# A nanobody against a HipA N-terminal domain protein

The target is a HipA N-terminal domain-containing protein from Gammaproteobacteria; the sequence here may be just one domain of it.

Target sequence: MVKQLRVLMNGESVGLFTKEPSGAHSFQYGEDWLNSNKSRPISLSIPLRREPYRGDIVINFFDNLLPDNPQVRDRIVARYGAKTKQPFDLLEKIGRDSVGAITLIPEGEPIPEFKGIIATELSLIK

Starting nanobody (VHH): EVQLVESGGGLVQPGGSLRLSCAASGRITNINAMGWYRQAPGKGRELVAGIYVKRNKIGYADSVKGRFTISRDNAKNTLYLQMNSLRPEDTAVYYCAFELREKSGDLFYNTIYWGQGTLVTVSS

Structure prediction before any mutation:
Amino acid sequence: MVKQLRVLMNGESVGLFTKEPSGAHSFQYGEDWLNSNKSRPISLSIPLRREPYRGDIVINFFDNLLPDNPQVRDRIVARYGAKTKQPFDLLEKIGRDSVGAITLIPEGEPIPEFKGIIATELSLIK
Amino acid sequence: EVQLVESGGGLVQPGGSLRLSCAASGRITNINAMGWYRQAPGKGRELVAGIYVKRNKIGYADSVKGRFTISRDNAKNTLYLQMNSLRPEDTAVYYCAFELREKSGDLFYNTIYWGQGTLVTVSS
């Protein structure tokens, strides 16, 4: 089953982060974003282009948005029901709670009106 | 707040050289990448050259390979772009960018800070 997260930057849809049944991960900028005079890359490591990005460049970017501490990642799995500790599976559960420019919304889900709840819950665990 | 100040732009003849500098000030920690982008009128910003700190790599756009050299001074948080053999198609506003990894609670995010831009004009 193909799974997708819509990637938003400062509230604007910029592309799709995709997990294929094989386990392959990709990111592709949206055509509307690429044609916009507002277009900016999501990372200096991921320049604007029409072709999808695959492999480590994608995984490393999204992993960099997650906690470094393995115990915090374990808590995300336990609290929010993530399938694994891999970036896609964690961000599927917590990526909608933006603390910076990037928000990840599962395809077919609405953009949330309130943010910060997940980050607060993780920081309050004693 | 991080601030980036570019300098070194100007008018130059084809075949000439310019050296751009970008001084970063403020709290500069956890740098993911630094780079130079350019924007010609009516176009989006395109990558020129980047230093990818976490991957220990330097990259160039094909159009500038062999002519431009990116470098940094870690002690001064300064980024440079040496531009040689300049061509009219290199005319653009050049922007410095730093990407930092920042933290709020247990969550991380990347912030790209952009400079104001410096104009490079290559014409007879």
């Amino acid at each position: 089953m193909v799974k997708q997260l819509r990637v938003l930057m400062n509230g604007e849809s910029v592309g799709l982060f995709t997990k294929e049944p094989s386990g392959a991960h990709s990111f592709q900028y949206g055509e509307d974003w690429l044609n916009s005079n507002k277009s900016r890359p999501i990372s200096l490591s991921i320049p604007l282009r029409r072709e999808p990005y695959r492999g480590d460049i994608v995984i490393n970017f999204f992993d960099n948005l997650l906690p470094d501490n393995p115990q915090v990642r374990d808590r995300i799995v336990a609290r929010y029901g993530a399938k694994t500790k891999q970036p896609f599976d964690l961000l599927e559960k917590i990526g909608r709670d933006s603390v910076g420019a990037i928000t990840l919304i599962p395809e077919g889900e609405p953009i949330p009106e309130f943010k910060g709840i997940i980050a607060t819950e993780l920081s309050l665990i004693k | 707040e991080v601030q980036l100040v570019e300098s070194g732009g100007g008018l130059v003849q084809p075949g000439g050289s310019l050296r751009l500098s970008c001084a970063a000030s403020g709290r500069i920690t956890n740098i993911n990448a630094m780079g130079w982008y350019r924007q010609a009128p009516g176009k989006g910003r395109e990558l020129v050259a980047g230093i990818y700190v976490k991957r220990n790599k330097i990259g160039y756009a094909d159009s500038v390979k062999g002519r431009f050299t990116i470098s940094r001074d870690n002690a001064k948080n300064t980024l440079y772009l040496q531009m040689n053999s300049l061509r009219p198609e290199d005319t653009a506003v050049y922007y410095c960018a730093f990407e930092l990894r920042e933290k709020s609670g247990d969550l991380f995010y990347n912030t790209i800070y952009w400079g104001q831009g410096t104009l490079v004009t290559v014409s007879s």

The site consists largely of loops, including the target's Arg40 to Leu48, Leu66 to Asp68 and Ser98 to Ala101, bordered by helical residues such as Phe61, Asn64 and Leu122. Numbering is sequential along each chain and follows no antibody scheme.

All structures and binding outcomes here are computed from models of the complex, not measured. Each round makes one or more swaps in the baseline, the best design up to that point.

## CDR1 and the middle of CDR3

Round 1. What consequence does M34L have for predicted binding?

Result: Essentially none. In CDR1, methionine and leucine alike only graze the target's Leu44, so trading one hydrophobic side chain for another changes little there. The binder's Arg45 loses its packing against the target's Arg40 at no evident cost. The baseline stays.

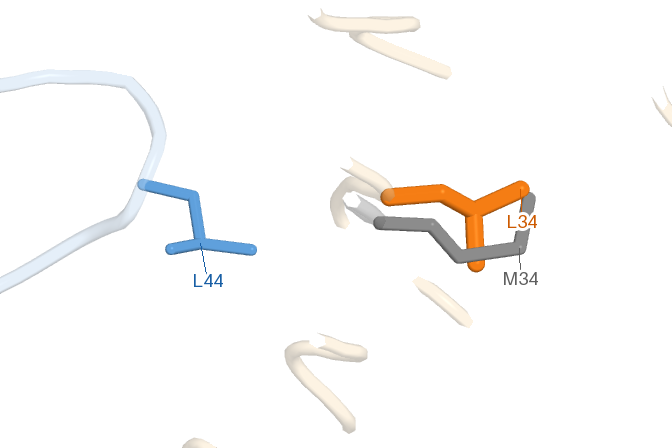
M34L beside the target's Leu44, with the old side chain in gray, the new one in orange and target residues in blue. Only one of the repeated predictions is pictured each time, with dashes for its possible hydrogen bonds; the text counts only contacts that most of the models share.

Round 2. What happens to binding when the binder carries S104Y?

Result: Binding is predicted to deteriorate. Ser104 in CDR3 rests against the target's Val99. With tyrosine, the complex has no dependable placement, so the new contacts cannot be read. A rigid aromatic ring may fit poorly here, and the swap is dropped.

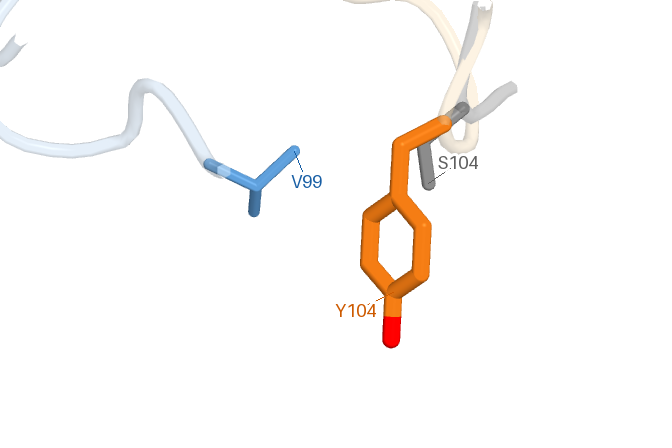
S104Y with the target's Val99.

Round 3. Would ordering L107A give a better binder than the baseline?

Result: No, a far worse binder is predicted. Leu107 in CDR3 lies against the target's Val99 and Ala119, and the alanine variant cannot be placed with confidence. A lone methyl group is probably too short to cover this nonpolar surface. Leucine stays.

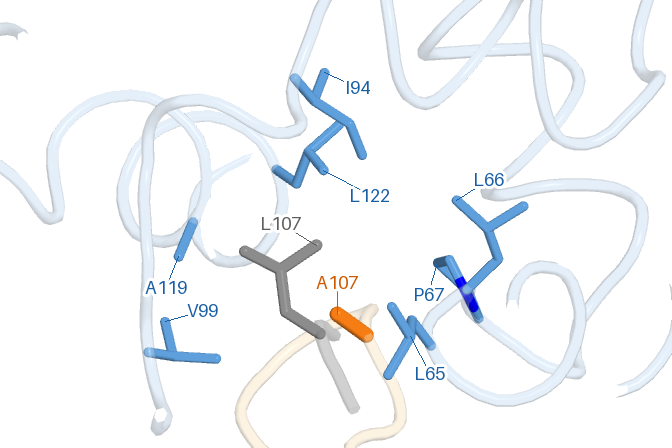
L107A laid onto the baseline's pose, with target residues including Val99 and Ala119.

Round 4. Does binding get worse or better with S104D?

Result: Worse, according to the model. The serine's contact with the target's Val99 again gives way to an uncertain pose. Aspartate is small, so bulk cannot explain both results at this position; its negative charge may be unwelcome. The baseline is unchanged.

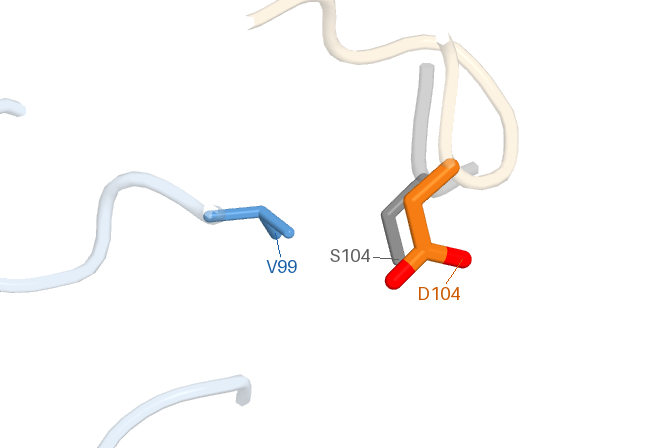
S104D with the target's Val99.

## Around the target's Leu44 and Asn64

Round 5. Does G35R+Y109P+I112K make the association less stable?

Result: Yes, it is predicted to be much less stable. In the baseline, Gly35 of CDR1 skims the target's Leu44. In CDR3, Tyr109 lies on the target's Val99 and Gly100, and Ile112 on its Ser43 and Leu44. The variant has no reliable pose and is discarded. Two charges beside a leucine and a backbone-restricting proline are all plausible liabilities, but this round cannot separate them.

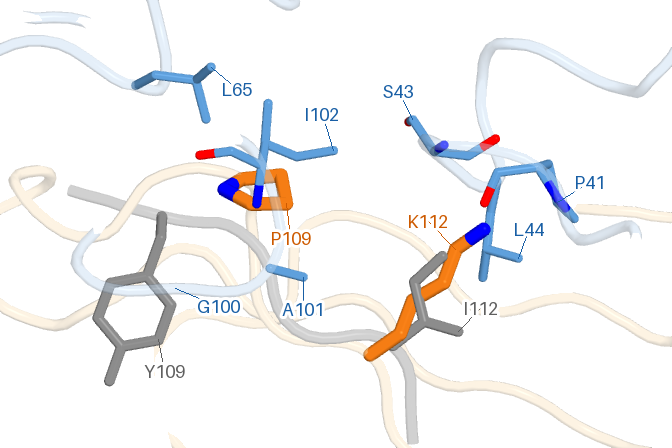
I112K and Y109P laid onto the baseline's pose, with target residues including Ser43, Leu44 and Gly100.

Round 6. What consequence does R101M have for binding?

Result: Predicted binding becomes much weaker. Arg101 in CDR3 packs against the target's Asn64, hydrogen-bonds to that residue's backbone and forms a salt bridge with the target's Asp68. Methionine keeps much of the length but lacks the charge and the hydrogen-bond donors, which probably explains why no convincing complex emerges. Arginine stays.

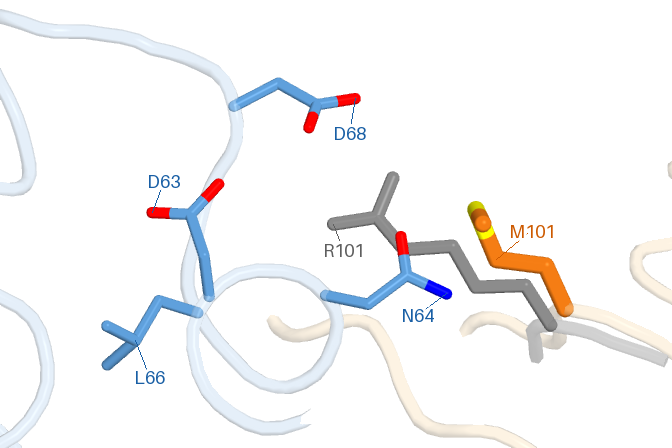
R101M laid onto the baseline's pose, with the target's Asp63, Asn64, Leu66 and Asp68.

Round 7. What happens to binding when the binder carries G35P?

Result: Binding is expected to deteriorate sharply. Gly35 makes only a glancing contact with the target's Leu44, yet the proline variant finds no settled position. Proline adds bulk and removes a backbone NH, so it could crowd that leucine or distort the nanobody itself. Glycine stays.

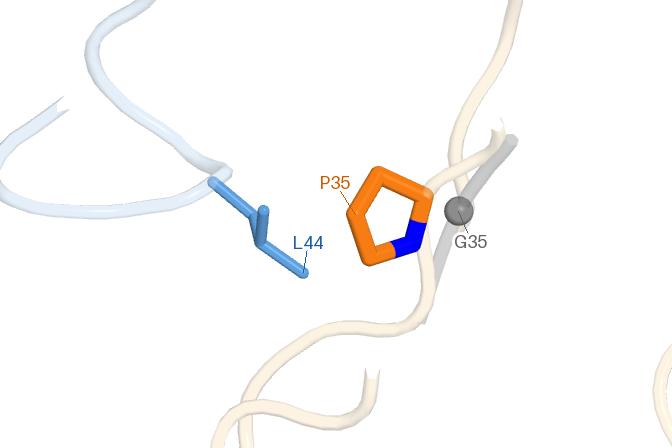
G35P laid onto the baseline's pose, with the target's Leu44.

## CDR3 and the CDR2 edge

Round 8. Would ordering Y109D give a better binder than the baseline?

Result: Yes, a better binder is predicted. Tyr109 lies across the target's Val99 and Gly100. Aspartate keeps the Gly100 contact and adds a hydrogen bond to the backbone of the target's Ala101; a short hydrogen-bond acceptor plausibly suits this exposed main chain.

Neighboring CDR3 contacts change too. The binder's Asn110 gains the target's Phe61, Phe108 loses the target's Asp68, and Leu107 leaves Val99 and Ala119, now resting on the target's Leu66, Pro67 and Ser98. Some of the benefit may come from this rearrangement. Y109D enters the baseline.

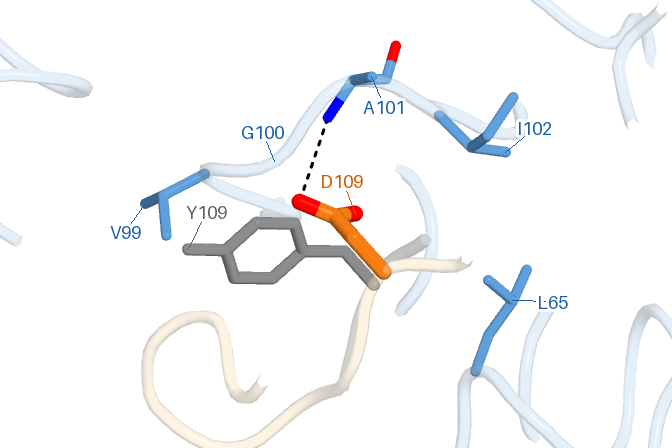
Y109D with target residues including Val99, Gly100 and Ala101.

Round 9. Does binding get worse or better with K54R?

Result: Neither, in the prediction. Lysine and arginine both just brush the target's Asn64 from CDR2. The same charge making the same marginal contact fits a level outcome, and the baseline keeps lysine.

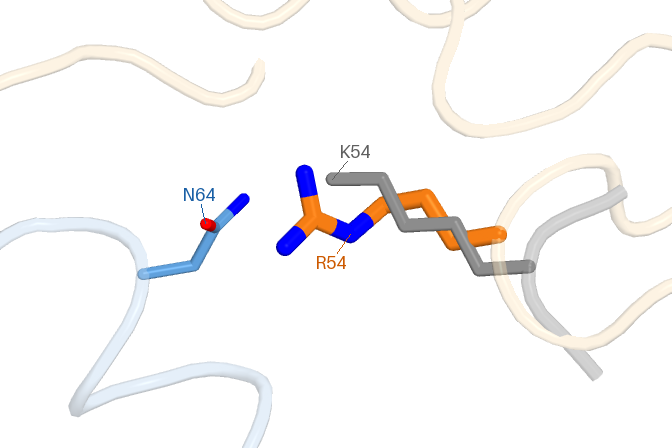
K54R with the target's Asn64.

Round 10. Does I112E make the association less stable?

Result: Yes, the computed association becomes far less stable. Ile112 covers the target's Ser43 and Leu44, whereas the glutamate variant has no trustworthy pose. Burying a carboxylate against leucine would cost it its surrounding water, so this position appears to need a nonpolar side chain. Isoleucine stays.

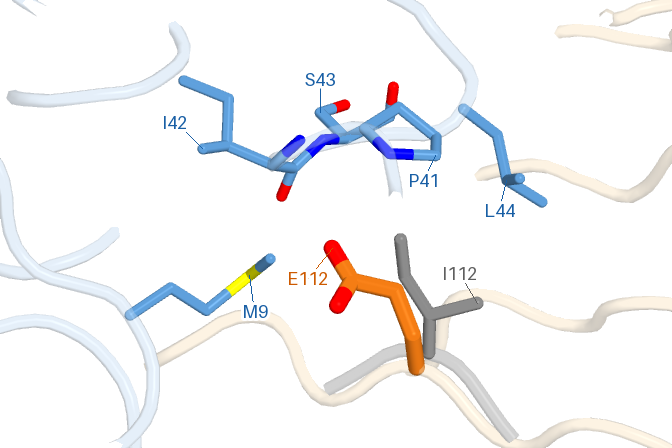
I112E laid onto the baseline's pose, with target residues including Pro41, Ser43 and Leu44.

## Toward the target's helices

Round 11. What consequence does I31L+K54R+L107M have for binding?

Result: Predicted binding becomes stronger. Position 31 in CDR1 has no lasting target contact before or after, and position 54 loses its faint touch on the target's Asn64. Where Leu107 meets the target's Leu66, Pro67 and Ser98, Met107 meets Leu65, Ile94 and Ser98. The binder's Ile112 also gains the target's Pro41.

A flexible methionine may reach this hydrophobic patch more easily. K54R alone makes no difference, but neither of the other swaps is isolated, so the gain belongs to the set. All three enter the baseline.

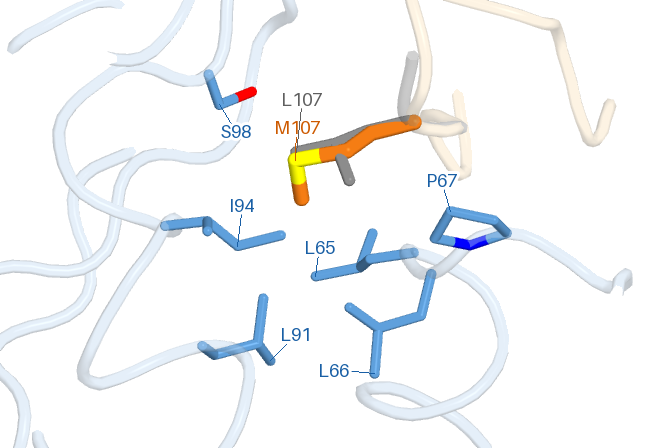
L107M with target residues including Leu65, Ile94 and Ser98.

Round 12. What happens to binding when the binder carries D106V?

Result: Binding is predicted to improve. By now Asp106 in CDR3 sits against the target's Leu122 and hydrogen-bonds to the backbone of its Ser123. Valine gives up that bond but touches both Ala119 and Leu122. Matching this nonpolar helix surface seems worth more than the lost hydrogen bond. D106V is carried forward.

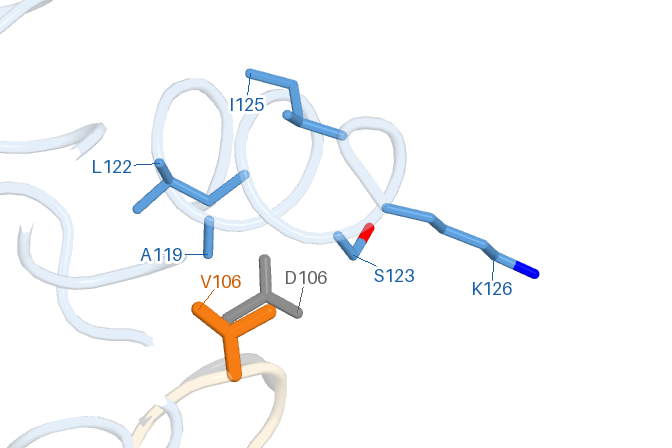
D106V with target residues including Ala119, Leu122 and Ser123.

Round 13. Would ordering Y52A+R54L+N110D give a better binder than the baseline?

Result: No, the model predicts a far worse one. In this baseline's CDR2, Tyr52 leans on the target's Ser45 and Arg54 hydrogen-bonds to its Asn64. In CDR3, Asn110 packs against the target's Phe61 and bonds to its backbone. The swaps remove an aromatic ring and two hydrogen-bond donor side chains, and the pose becomes uncertain. No one swap can be blamed, and none is kept.

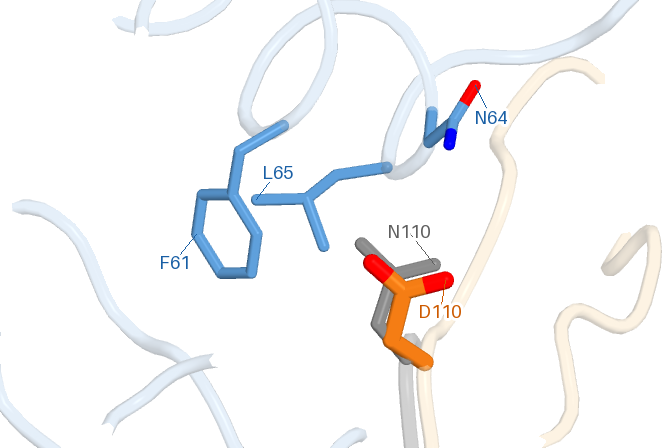
N110D laid onto the baseline's pose, with the target's Phe61, Asn64 and Leu65.

## Along the target's loops

Round 14. Does binding get worse or better with S104M?

Result: Much worse, by prediction. Ser104 now hydrogen-bonds to the backbone of the target's Gly100. A methionine side chain cannot replace that bond and brings a nonpolar group to what may be a polar spot. The variant has no well-defined pose, and serine stays.

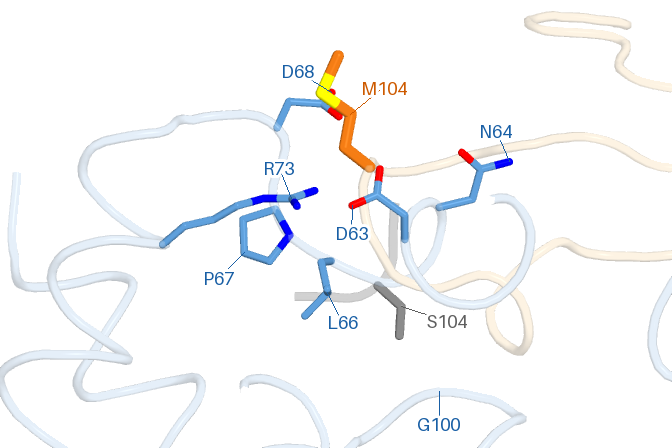
S104M laid onto the baseline's pose, with target residues including Asp68, Arg73 and Gly100.

Round 15. Does R101Y make the association less stable?

Result: Yes, a large loss of stability is predicted. Arg101 here bonds to the backbones of the target's Asn64 and Leu66 while keeping its salt bridge to Asp68. The tyrosine variant cannot be positioned reliably. As with methionine, the likely reason is that a neutral side chain cannot reproduce this network. The swap is dropped.

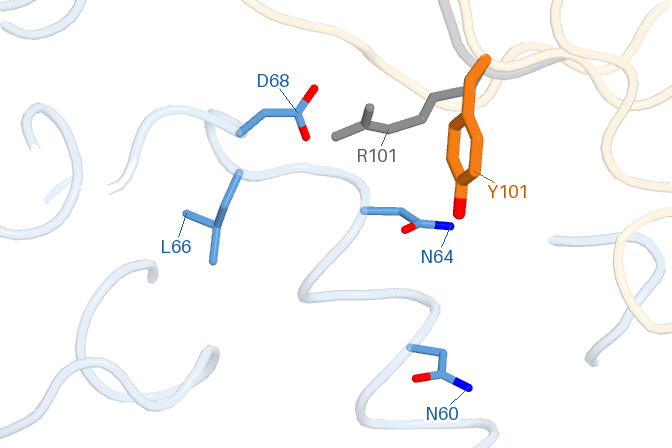
R101Y laid onto the baseline's pose, with the target's Asn60, Asn64, Leu66 and Asp68.

Round 16. What consequence does S104R have for binding?

Result: Modelled binding becomes stronger. Arginine replaces the serine's hydrogen bond to the target's Gly100 with packing against that residue. Nearby, the binder's Met107 gains the target's Gly95, Phe108 trades the target's Asp68 for Leu66, and Asn110 loses its bond to the target's Phe61 backbone.

Position 104 therefore needs neither a small side chain nor that hydrogen bond. Given tyrosine, aspartate and methionine, it may prefer a flexible, positively charged group, but no salt bridge appears and the contacts leave the gain largely unexplained. S104R enters the baseline.

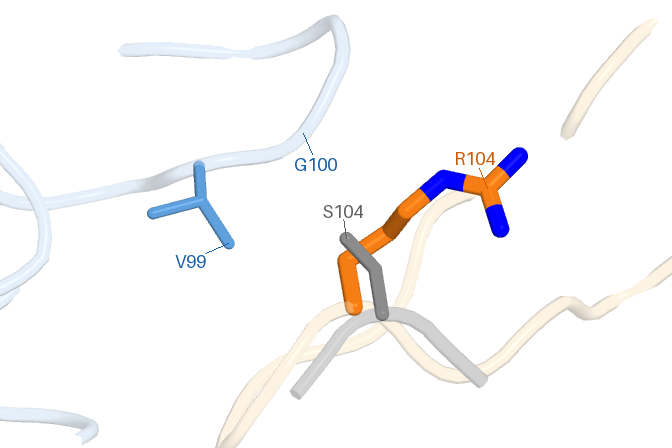
S104R with the target's Val99 and Gly100.

Round 17. What happens to binding when the binder carries R101H+V106I+D109I?

Result: Predicted binding deteriorates greatly. His101 still touches the target's Asn64 but loses both backbone hydrogen bonds and the Asp68 salt bridge. Ile106 keeps the target's Leu122 but not Ala119. Ile109 lies on the target's Val99 and Gly100, without the bond to Ala101.

The rest of CDR3 adjusts: Arg104 leaves the target's Gly100, Met107 exchanges the target's Gly95 and Ser98 for Leu66 and Pro67, and Phe108 regains its Asp68. The missing polar bonds are a likely cause, consistent with the single swaps at 101, though blame cannot be divided. The baseline stays.

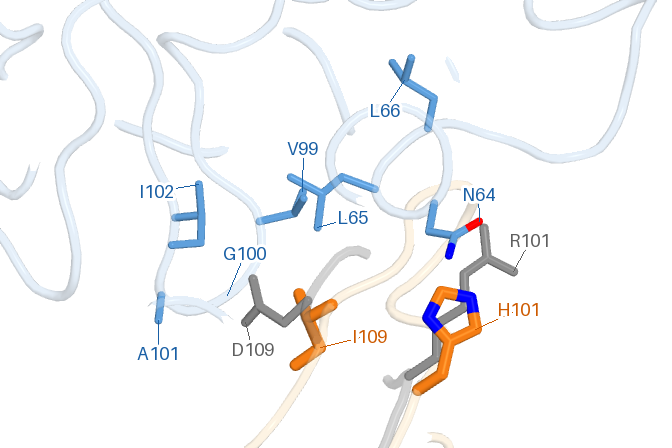
D109I and R101H with target residues including Asn64, Leu66, Gly100 and Ala101.

Round 18. Would ordering G35Q give a better binder than the baseline?

Result: No, a far worse binder is expected. Where glycine hardly reaches the target's Leu44, glutamine packs against it and bonds to its backbone. However, the binder's Tyr37, Tyr52 and Trp114 lose their contacts with the target's Leu44, Ser45 and Arg40, respectively. The side chain seems to wedge the surfaces apart, and a need for empty space would also fit the proline and arginine variants. Glycine stays.

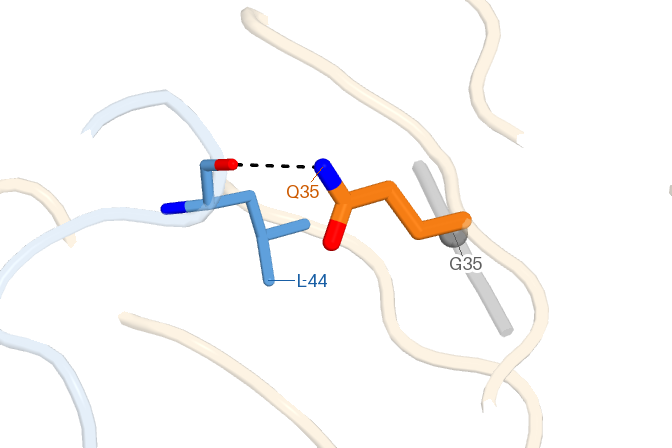
G35Q with the target's Leu44.

## What this target wants from a binder

The best design comes from round 16. It carries I31L+K54R+S104R+D106V+L107M+Y109D, has a confidently modelled interface and is predicted to bind far better than the start.

Final sequence: EVQLVESGGGLVQPGGSLRLSCAASGRITNLNAMGWYRQAPGKGRELVAGIYVRRNKIGYADSVKGRFTISRDNAKNTLYLQMNSLRPEDTAVYYCAFELREKRGVMFDNTIYWGQGTLVTVSS

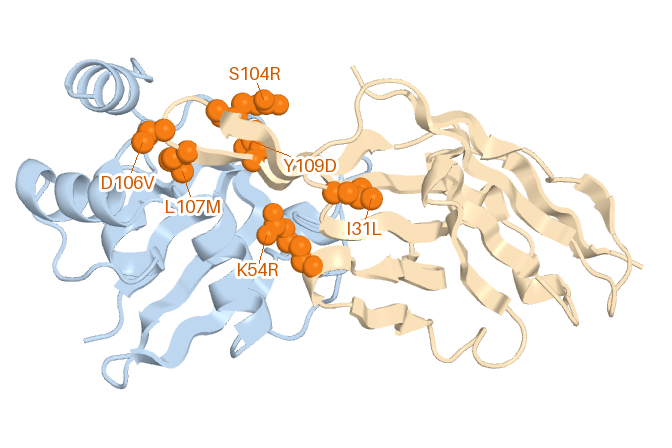
The whole final complex, with the target in pale blue, the binder in pale orange and the side chains that differ from the start as orange spheres.

The predictions favor a snug, largely nonpolar seat for the target's Pro41 and Leu44, built from the binder's Ala33, Tyr37, Ala97, Ile112 and Trp114, with Gly35 leaving room. The binder's Glu99 hydrogen-bonds to the target's Ser43 and Leu44 backbone, though its importance is untested.

In CDR3, they favor Arg101 for the target's Asp68 and nearby backbone, Asp109 for the target's Ala101 backbone, and arginine at 104 beside the target's Gly100. Hydrophobic residues fill the space between: Val106 on the target's Ala119 and Leu122, a sizeable side chain such as Met107 on its Leu65 and Ile94, and the unvaried Phe108 along its Leu65 to Pro67.

Conservative swaps at binder positions 34 and 54 make little predicted difference. The predictions disfavor replacing Arg101, adding a side chain at 35, trimming 107 to alanine, putting a charge at 112, or placing tyrosine, aspartate or methionine at 104.